Designing a nanobody against the bacterial ribonuclease P protein component

The nanobody covers a patch of strands and loops on the bacterial ribonuclease P protein component, where positively charged lysines and arginines lie among nonpolar phenylalanine, methionine and proline side chains.

Target sequence: MLKKQHRITSEKDFKRIYQKGKFFNIDGINIRFMPNRLSYSRVAIVVLKKGTKKAVKRNKVKRQVREIIRLMFLKIKPRFDIVITVKIDLSSKKYQEIEKSLLEGLKRIRLIDDEKNRNNIN

Starting nanobody: QVQLVESGGGLVQAGGSLRLSCAASGFTSSNDFTYWYRQAPGKEREWVAAIWYDGSLTEYADSVKGRFTISRDNAKNTVYLQMNSLKPEDTAVYYCYVYVGSEYWGQGTQVTVSA

Structure prediction before any mutation:
Amino acid sequence: MLKKQHRITSEKDFKRIYQKGKFFNIDGINIRFMPNRLSYSRVAIVVLKKGTKKAVKRNKVKRQVREIIRLMFLKIKPRFDIVITVKIDLSSKKYQEIEKSLLEGLKRIRLIDDEKNRNNIN
Amino acid sequence: QVQLVESGGGLVQAGGSLRLSCAASGFTSSNDFTYWYRQAPGKEREWVAAIWYDGSLTEYADSVKGRFTISRDNAKNTVYLQMNSLKPEDTAVYYCYVYVGSEYWGQGTQVTVSA
């Protein structure tokens, strides 16, 4: 579970991120992000009711995504606010499949370093 | 090795302007925010502005909005901070910062705004 300071809880911050943030979609997951003024990153996880009708299923997916992010948090670049929105029903997916999607997405938006994306240094 | 070198600081009268530069070496800025911070005597280092590596997203502290503009020239691997309408309260050492595998700070450049 992420520490309290690493969670986005303010409605003002959510509005700022949704209005101004950049985003990337992967495997039914939207990753929205922007810099913050803190020394650390913050993450929020949202599972849309439109995509996952049953509350039990939404809670399962939310717990899985929360744990995946917690375990990779030290690899995530600091000073970003990040909103992860699950848009489709992922409740039948294996944890490892969701983990792969999140890791790939975070690497694609360069919030986690990917050695293939580094420029050469002479 | 990653290095950041700030320049462009100096003494200026209130209302004046300065342009700071942050020249990066040892990496090409990609997938990063470059930040400007400042630290006044006796105070904690505070965030001033940030720019995304492609220039598409900028953010400013409330105290500098409308007066400071952050920009970048990726061909020179350099980030700029244009500071207009300077106030004595802007007096500080200005640092640039990136996170590329770990955090890196420049040495800082002094800005002094006289009344």
């Amino acid at each position: 579970m992420l520490k309290k300071q690493h969670r986005i809880t303010s409605e003002k911050d959510f509005k700022r991120i949704y209005q101004k943030g950049k985003f990337f979609n992967i495997d039914g997951i939207n990753i929205r992000f922007m810099p913050n003024r803190l020394s650390y990153s913050r993450v929020a996880i949202v599972v849309l009711k439109k995509g996952t009708k049953k509350a039990v299923k939404r809670n399962k997916v939310k717990r899985q995504v929360r744990e995946i992010i917690r375990l990779m948090f030290l690899k995530i670049k600091p000073r970003f606010d990040i909103v992860i929105t699950v848009k489709i029903d992922l409740s039948s997916k294996k944890y490892q499949e969701i983990e792969k999607s999140l890791l790939e997405g975070l690497k694609r938006i360069r919030l986690i370093d990917d050695e293939k994306n580094r420029n050469n240094i002479n | 090795q990653v290095q950041l070198v700030e320049s462009g600081g100096g003494l200026v009268q209130a209302g004046g302007s300065l342009r700071l530069s942050c020249a990066a070496s040892g990496f090409t800025s990609s997938n990063d925010f470059t930040y400007w911070y400042r630290q006044a005597p006796g105070k904690e280092r505070e965030w001033v502005a940030a720019i995304w590596y492609d220039g598409s997203l900028t953010e400013y502290a409330d105290s500098v909005k409308g007066r400071f503009t952050i920009s970048r020239d990726n061909a020179k691997n350099t980030v700029y901070l244009q500071m207009n309408s300077l106030k004595p309260e802007d007096t500080a050492v200005y640092y640039c910062y990136v996170y590329v595998g770990s955090e890196y700070w420049g040495q800082g450049t002094q800005v002094t705004v006289s009344a």

All structures and binding outcomes here are computed, and none has been measured. Residues are numbered sequentially along each chain, without an antibody numbering scheme. CDR1, CDR2 and CDR3 are the nanobody's binding loops.

Each design is made from the baseline, the best design so far, and compared with it. Its mutations carry forward only if it becomes the new baseline.

1. What happens on changing the binder's tyrosine 53 to leucine, glutamate 59 to leucine and tyrosine 97 to alanine? Predicted affinity falls. In the baseline, CDR2's Glu59 forms a salt bridge with target Lys20, CDR3's Tyr97 hydrogen-bonds to target Arg79, and binder Tyr53 has no steady partner. Leucine and alanine cannot supply those polar links, a plausible cause, although the variant has no reliable pose to inspect.

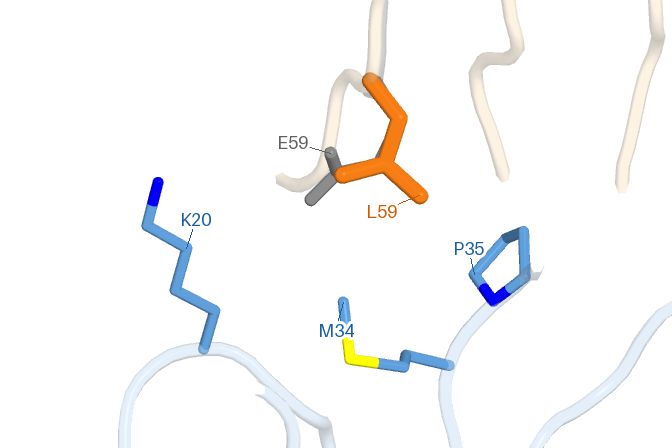
Glutamate 59 to leucine near target Lys20, Met34 and Pro35, with the old side chain gray, the new one orange and target residues blue. Dashes in these pictures mark polar contacts in a single prediction; a bond that most other predictions lack is treated as absent in the text.

2. How about serine 30 to arginine with tyrosine 99 to tryptophan? This design ranks lower, and its placement is uncertain. CDR1's Ser30 grazes target Lys77 and Arg110, where another positive charge might be repelled. CDR3's Tyr99 rests against target Lys77 and Pro78, where a larger ring may fit poorly.

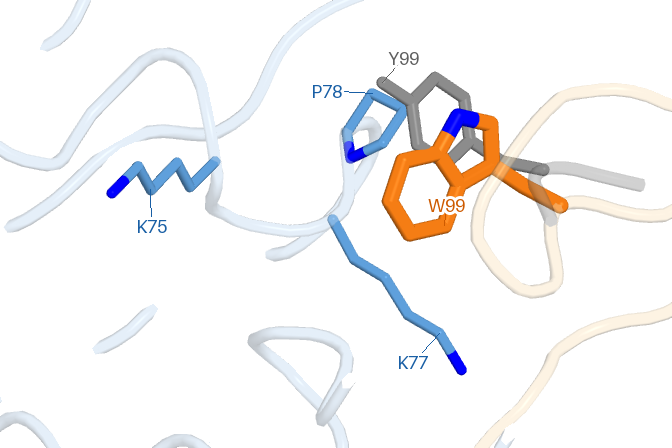
Tyrosine 99 to tryptophan, beside target Lys75, Lys77 and Pro78.

3. What follows from tryptophan 52 to phenylalanine and tyrosine 99 to phenylalanine? The result is a poorer predicted binder, with no dependable pose. CDR2's Trp52 lies against target Lys22, Phe33 and Phe80. Both mutations preserve an aromatic ring, so aromatic character alone seems insufficient at one or both sites.

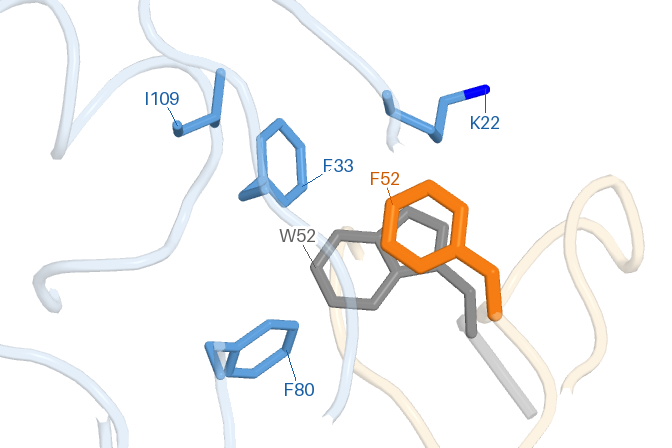
Tryptophan 52 to phenylalanine, among target Lys22, Phe33, Phe80 and Ile109.

4. How does phenylalanine 33 to leucine fare alongside tyrosine 99 to leucine? It comes out behind in the prediction. The binder's Phe33, in CDR1, nestles against target Pro35 and Phe80. Leucine is hydrophobic but lacks a flat ring face, which may matter at either position, though the new contacts cannot be established.

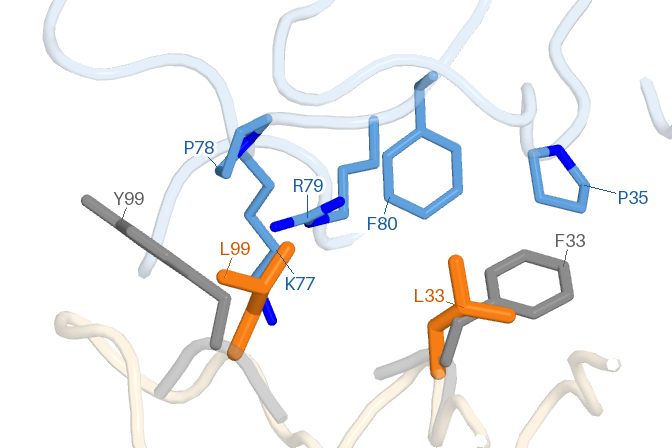
Tyrosine 99 to leucine and phenylalanine 33 to leucine, overlaid on the earlier pose near target Pro35, Lys77, Pro78 and Phe80.

5. What of asparagine 31 to tryptophan, serine 56 to aspartate and glutamate 103 to aspartate? Predicted affinity is about level, and the baseline stays. Binder position 31 trades target Arg110 for Asn117 and Arg118, while position 56 turns a hydrogen bond with target Lys22 into a salt bridge. Binder Glu59 gains a bridge to target Arg16, and position 103 loses a faint touch on target Arg79. Added salt bridges do not guarantee a higher rank.

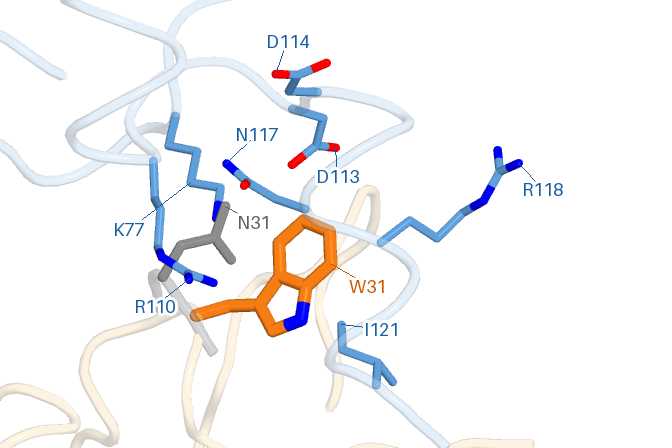
Asparagine 31 to tryptophan, near target Arg110, Asn117 and Arg118.

6. Where do phenylalanine 33 to tyrosine and leucine 57 to alanine lead? The design is predicted to bind worse and cannot be placed confidently. CDR2's Leu57 covers target Lys22, Met34 and Pro35. Alanine probably gives up some of that packing, while tyrosine may push a polar hydroxyl toward target Pro35 and Phe80.

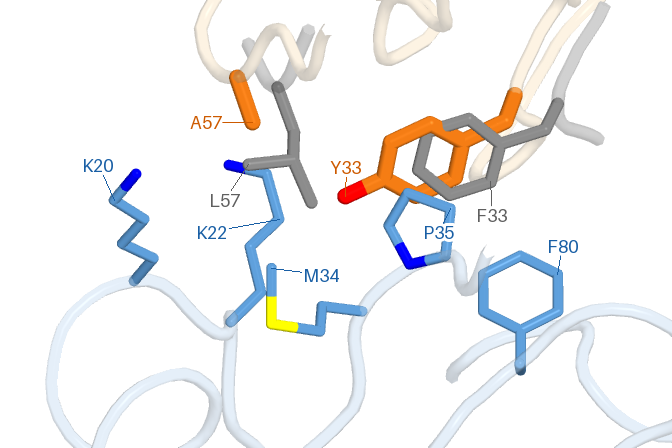
Phenylalanine 33 to tyrosine and leucine 57 to alanine, with target Lys22, Met34, Pro35 and Phe80.

7. What is the effect of threonine 28 to valine with aspartate 54 to tyrosine? The pair ranks lower, without a trustworthy pose. CDR1's Thr28 only brushes target Asn119, as CDR2's Asp54 does target Lys22. Such slight contacts do not explain the result.

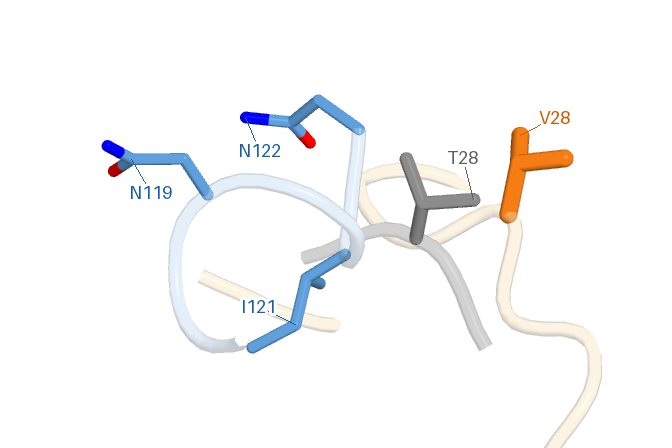
Threonine 28 to valine, near target Asn119, Ile121 and Asn122.

8. How about phenylalanine 27 to valine with tryptophan 52 to isoleucine? Predicted affinity rises sharply, making this the baseline. Position 27 loses a faint contact with target Ile121. Binder Ile52 still meets target Lys22 but exchanges target Phe33 and Phe80 for Pro35. The binder's own Phe33 leaves target Pro35 for target Phe33, Lys77 and Arg110, and binder Leu57 releases target Lys22. The smaller, branched isoleucine may let the loops settle more snugly, though neither mutation is tested alone.

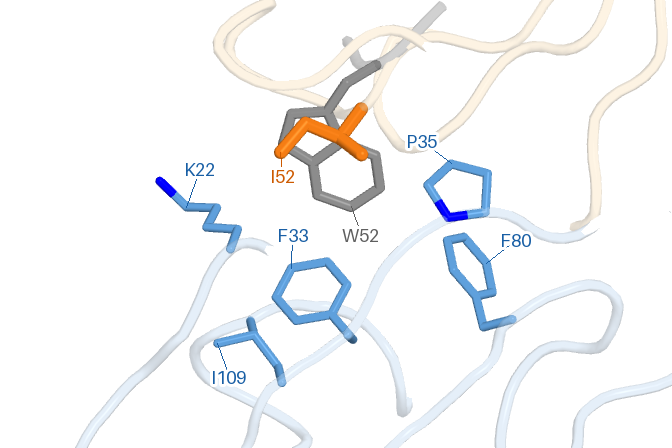
Tryptophan 52 to isoleucine, among target Lys22, Phe33, Pro35 and Phe80.

9. What comes of tyrosine 53 to aspartate, aspartate 54 to tyrosine and valine 100 to arginine? Predicted affinity falls. In this baseline, binder Tyr53 leans on target Ile109 and Arg110, and binder Asp54 pairs with target Lys22. The new Asp53 takes over that salt bridge but gives up the ring's contacts, and the new Tyr54 finds no steady partner. CDR3's Arg100 meets target Arg118, possibly with repulsion, and binder Asp32 loses its bridge to target Lys77.

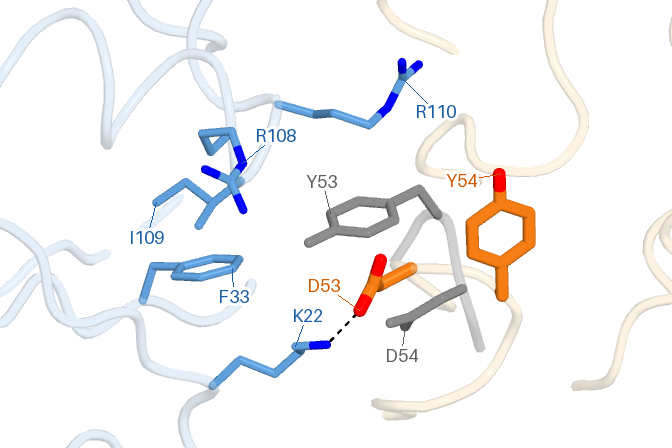
Tyrosine 53 to aspartate and aspartate 54 to tyrosine, with target Lys22, Ile109 and Arg110.

10. How do glycine 26 to alanine and tyrosine 99 to leucine fare? They come out far behind in the prediction, with no settled pose. CDR1's Gly26 has no lasting target contact, so suspicion falls on removing the ring beside target Lys77 and Pro78. Losing glycine's backbone freedom could also contribute.

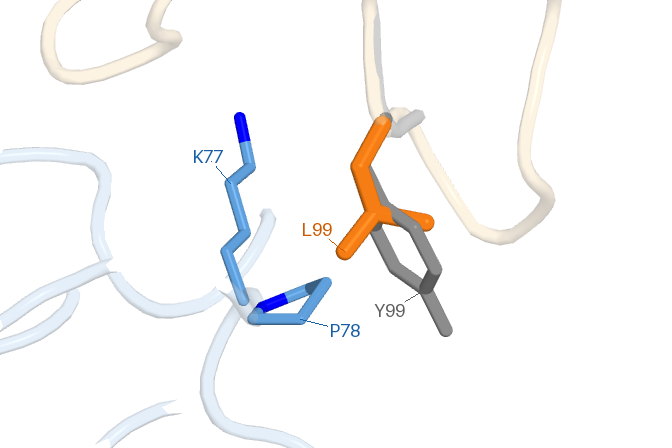
Tyrosine 99 to leucine, overlaid on the earlier pose beside target Lys77 and Pro78.

11. What about isoleucine 52 to tryptophan, tyrosine 53 to tryptophan and leucine 57 to isoleucine? This is a far poorer predicted binder. Together, the baseline's CDR2 side chains at these sites cover target Lys22, Met34, Pro35, Ile109 and Arg110. Extra bulk and altered branching may spoil that fit, but the modelled pose is too uncertain to tell.

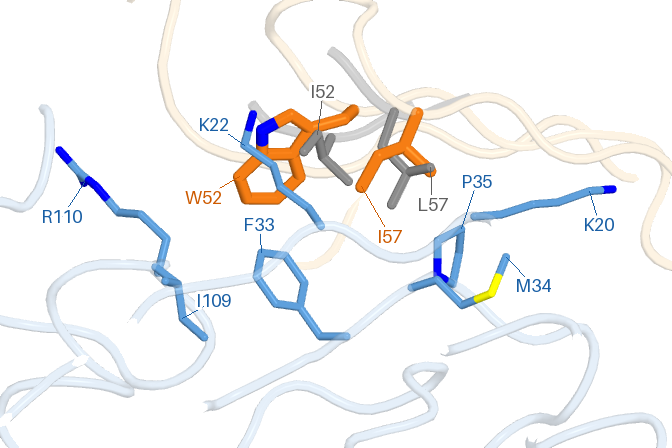
Leucine 57 to isoleucine and isoleucine 52 to tryptophan, near target Lys22, Phe33, Met34 and Pro35.

12. Where do valine 27 to phenylalanine, asparagine 31 to arginine and aspartate 32 to glutamate lead? The design ranks higher and becomes the baseline. Position 27 still lacks a steady partner. Binder Arg31 reaches target Asn117 and, despite their like charges, Arg110, whereas the baseline's asparagine holds neither. Binder Glu32 keeps the bridge to target Lys77 and stays near target Asp113. Binder Tyr53 and Leu57 add contacts with target Lys22 and Lys20, respectively, so broader packing may outweigh any repulsion.

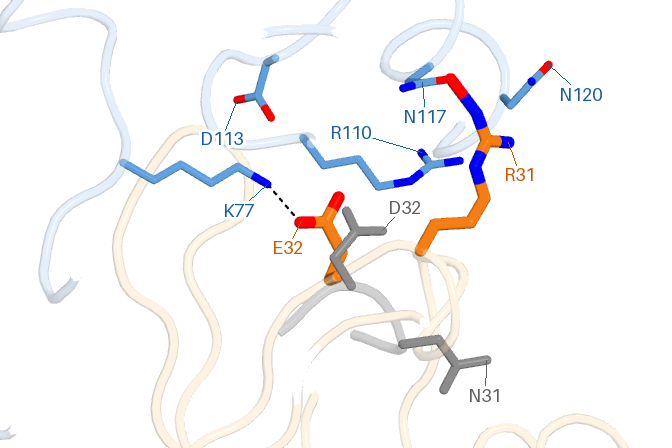
Asparagine 31 to arginine and aspartate 32 to glutamate, with the old binder overlaid on the new pose near target Lys77, Arg110, Asp113 and Asn117.

13. What follows from arginine 31 to serine and leucine 57 to glutamine? Predicted affinity falls steeply, and no reliable pose emerges. Serine is probably too short to reproduce arginine's contacts with target Arg110 and Asn117. Glutamine puts a polar amide where leucine lies against target Lys20, Met34 and Pro35.

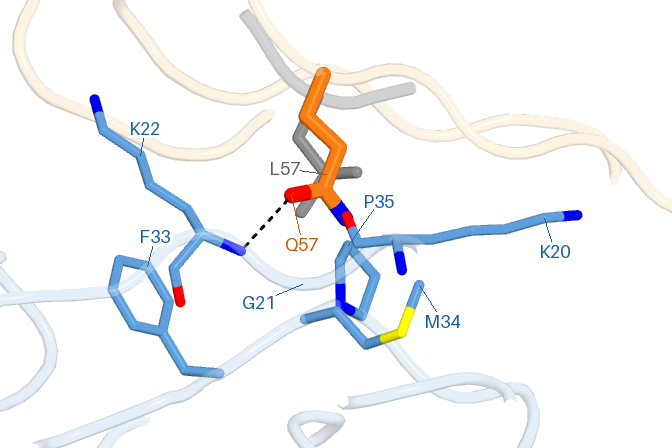
Leucine 57 to glutamine, near target Lys20, Met34 and Pro35.

14. What happens with glycine 26 to glutamine and phenylalanine 27 to tyrosine? The design ranks far lower, its placement unresolved. Neither original residue steadily touches the target, so contacts offer no explanation. A change in CDR1's shape is one possibility.

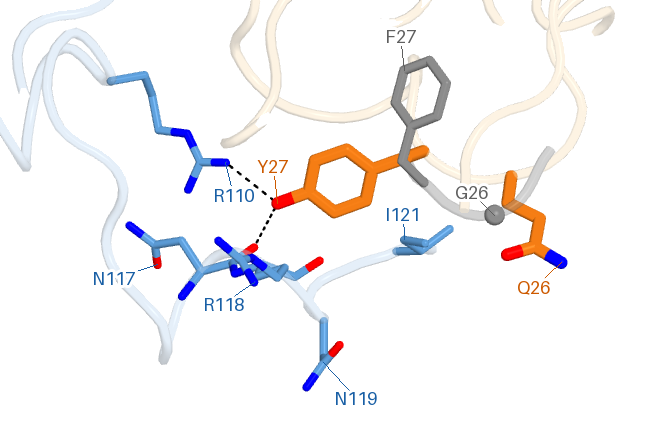
Phenylalanine 27 to tyrosine and glycine 26 to glutamine, near target Asn117, Arg118 and Ile121.

15. How about tyrosine 53 to tryptophan, aspartate 54 to tryptophan and serine 56 to glutamine? This design is predicted to bind far worse. It removes the acid paired with target Lys22 and enlarges the ring lying against target Lys22, Ile109 and Arg110. Binder Ser56 only skims that lysine. Lost charge pairing and crowding are plausible causes, with no firm pose to confirm them.

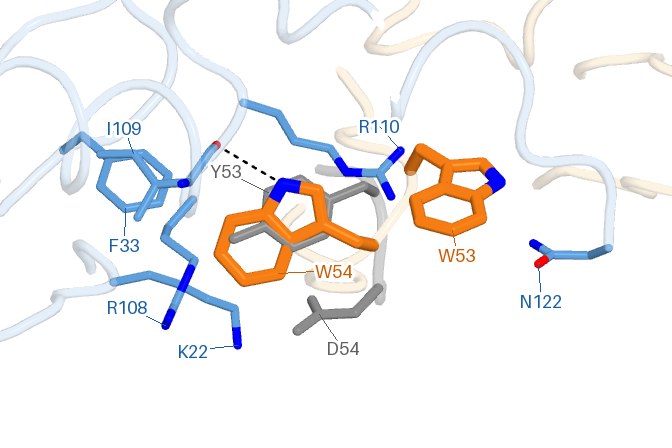
Tyrosine 53 to tryptophan and aspartate 54 to tryptophan, with target Lys22, Ile109 and Arg110.

16. What do glutamate 32 to glutamine, phenylalanine 33 to tryptophan and tyrosine 53 to tryptophan bring? They give a much poorer predicted binder of uncertain pose. Glutamine lacks the charge for a salt bridge with target Lys77. Binder Phe33 is already surrounded by target Phe33, Lys77, Phe80, Arg110 and Leu111, so tryptophan may lack room there, as at position 53.

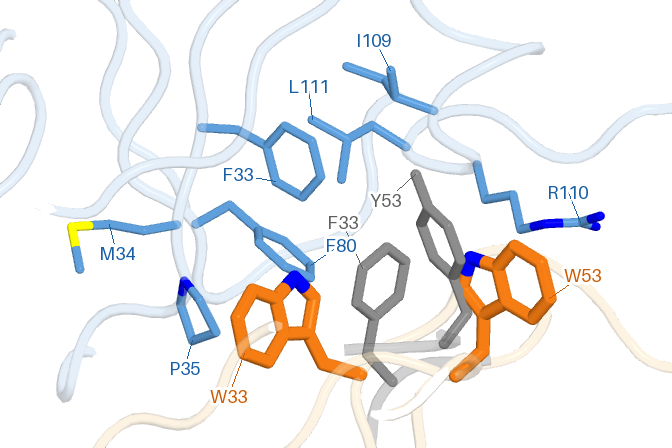
Phenylalanine 33 to tryptophan and tyrosine 53 to tryptophan, overlaid on the earlier pose near target Phe33, Phe80, Ile109 and Arg110.

17. How does aspartate 54 to glycine fare with tyrosine 99 to arginine? It comes out far behind in the prediction. Glycine cannot form the salt bridge to target Lys22, and arginine replaces a ring beside target Lys77 with a like charge. Either could be responsible, and the variant's own contacts remain unclear.

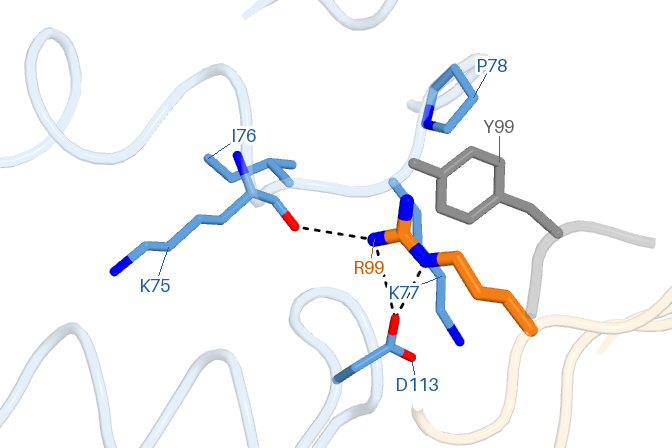
Tyrosine 99 to arginine, beside target Lys75, Lys77 and Pro78.

18. What of glutamate 32 to histidine and glycine 101 to arginine? Predicted affinity falls sharply. At position 32, the salt bridge with target Lys77 becomes a hydrogen bond. CDR3's Gly101 bonds through its backbone to target Asp113, whereas arginine bonds to the backbone of target Arg118. Binder Arg31, Leu57 and Tyr99 also lose packing, suggesting that the disturbance spreads across the loops.

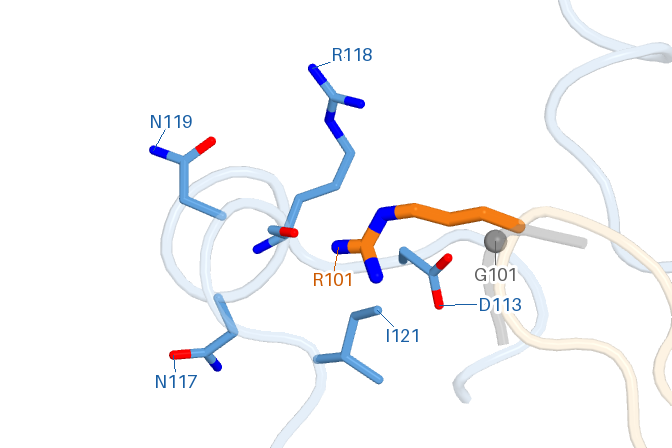
Glycine 101 to arginine, near target Asp113, Asn117 and Arg118.

19. What comes of serine 29 to leucine and tyrosine 35 to valine? The design is predicted to bind better and becomes the baseline. In CDR1, position 29 has no steady contact before or after. Binder Tyr35 lies against target Pro35 and Arg79 and hydrogen-bonds to the latter's backbone, while valine merely grazes that arginine. Binder Ile52 gains target Phe80, and binder Phe33 gains target Arg79 while leaving target Phe33, Arg110 and Leu111. The smaller valine may let its neighbors repack, but neither mutation can be credited separately.

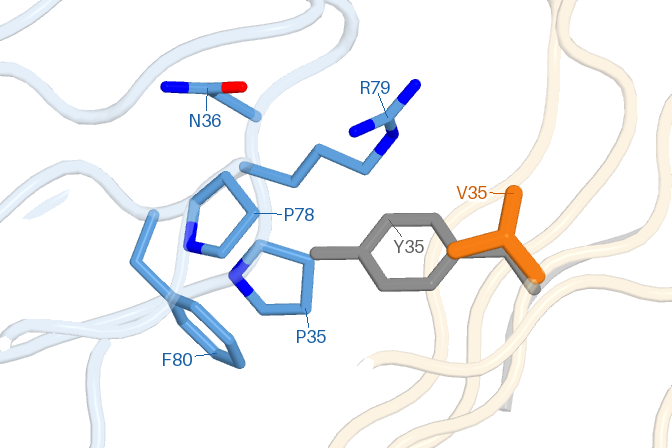
Tyrosine 35 to valine, near target Pro35, Arg79 and Phe80.

Design 19 is the best overall, ranking far higher than the start, with a confidently predicted interface. It carries Leu29, Arg31, Glu32, Val35 and Ile52, with position 27 back to phenylalanine.

Final nanobody: QVQLVESGGGLVQAGGSLRLSCAASGFTLSREFTVWYRQAPGKEREWVAAIIYDGSLTEYADSVKGRFTISRDNAKNTVYLQMNSLKPEDTAVYYCYVYVGSEYWGQGTQVTVSA

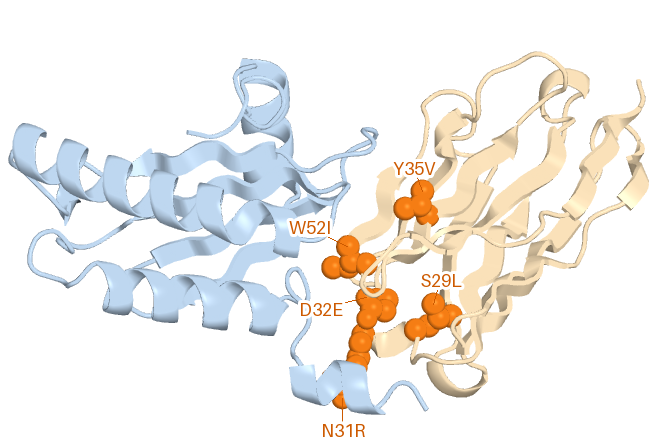
The final complex, with the target pale blue, the binder pale orange and side chains that differ from the start as orange spheres.

What does this target want from a binder? The predictions favor a closely fitted hydrophobic center, with binder Phe33, Ile52 and Leu57 covering target Phe33, Met34, Pro35 and Phe80, and a compact valine at binder position 35. They favor flanking tyrosines, at position 53 against target Ile109 and Arg110 and at position 99 against target Lys77 and Pro78.

Around that center, they favor acids facing the target's positive charges. Binder Glu32 pairs with target Lys77, binder Asp54 with target Lys22, binder Glu59 with target Arg16 and Lys20, and binder Asp62 with target Arg37. The binder's Tyr37, Tyr97 and Glu103 hold target Arg79, while its Gly101 offers a backbone hydrogen bond to target Asp113.

Because the mutations come in groups, preferences at single positions remain inferences. With that caution, the predictions argue against removing the binder's acids at 32, 54 or 59, placing tryptophan at 33, 52 or 53, adding arginine at 99 to 101, or replacing its Gly26, Leu57 or Tyr99.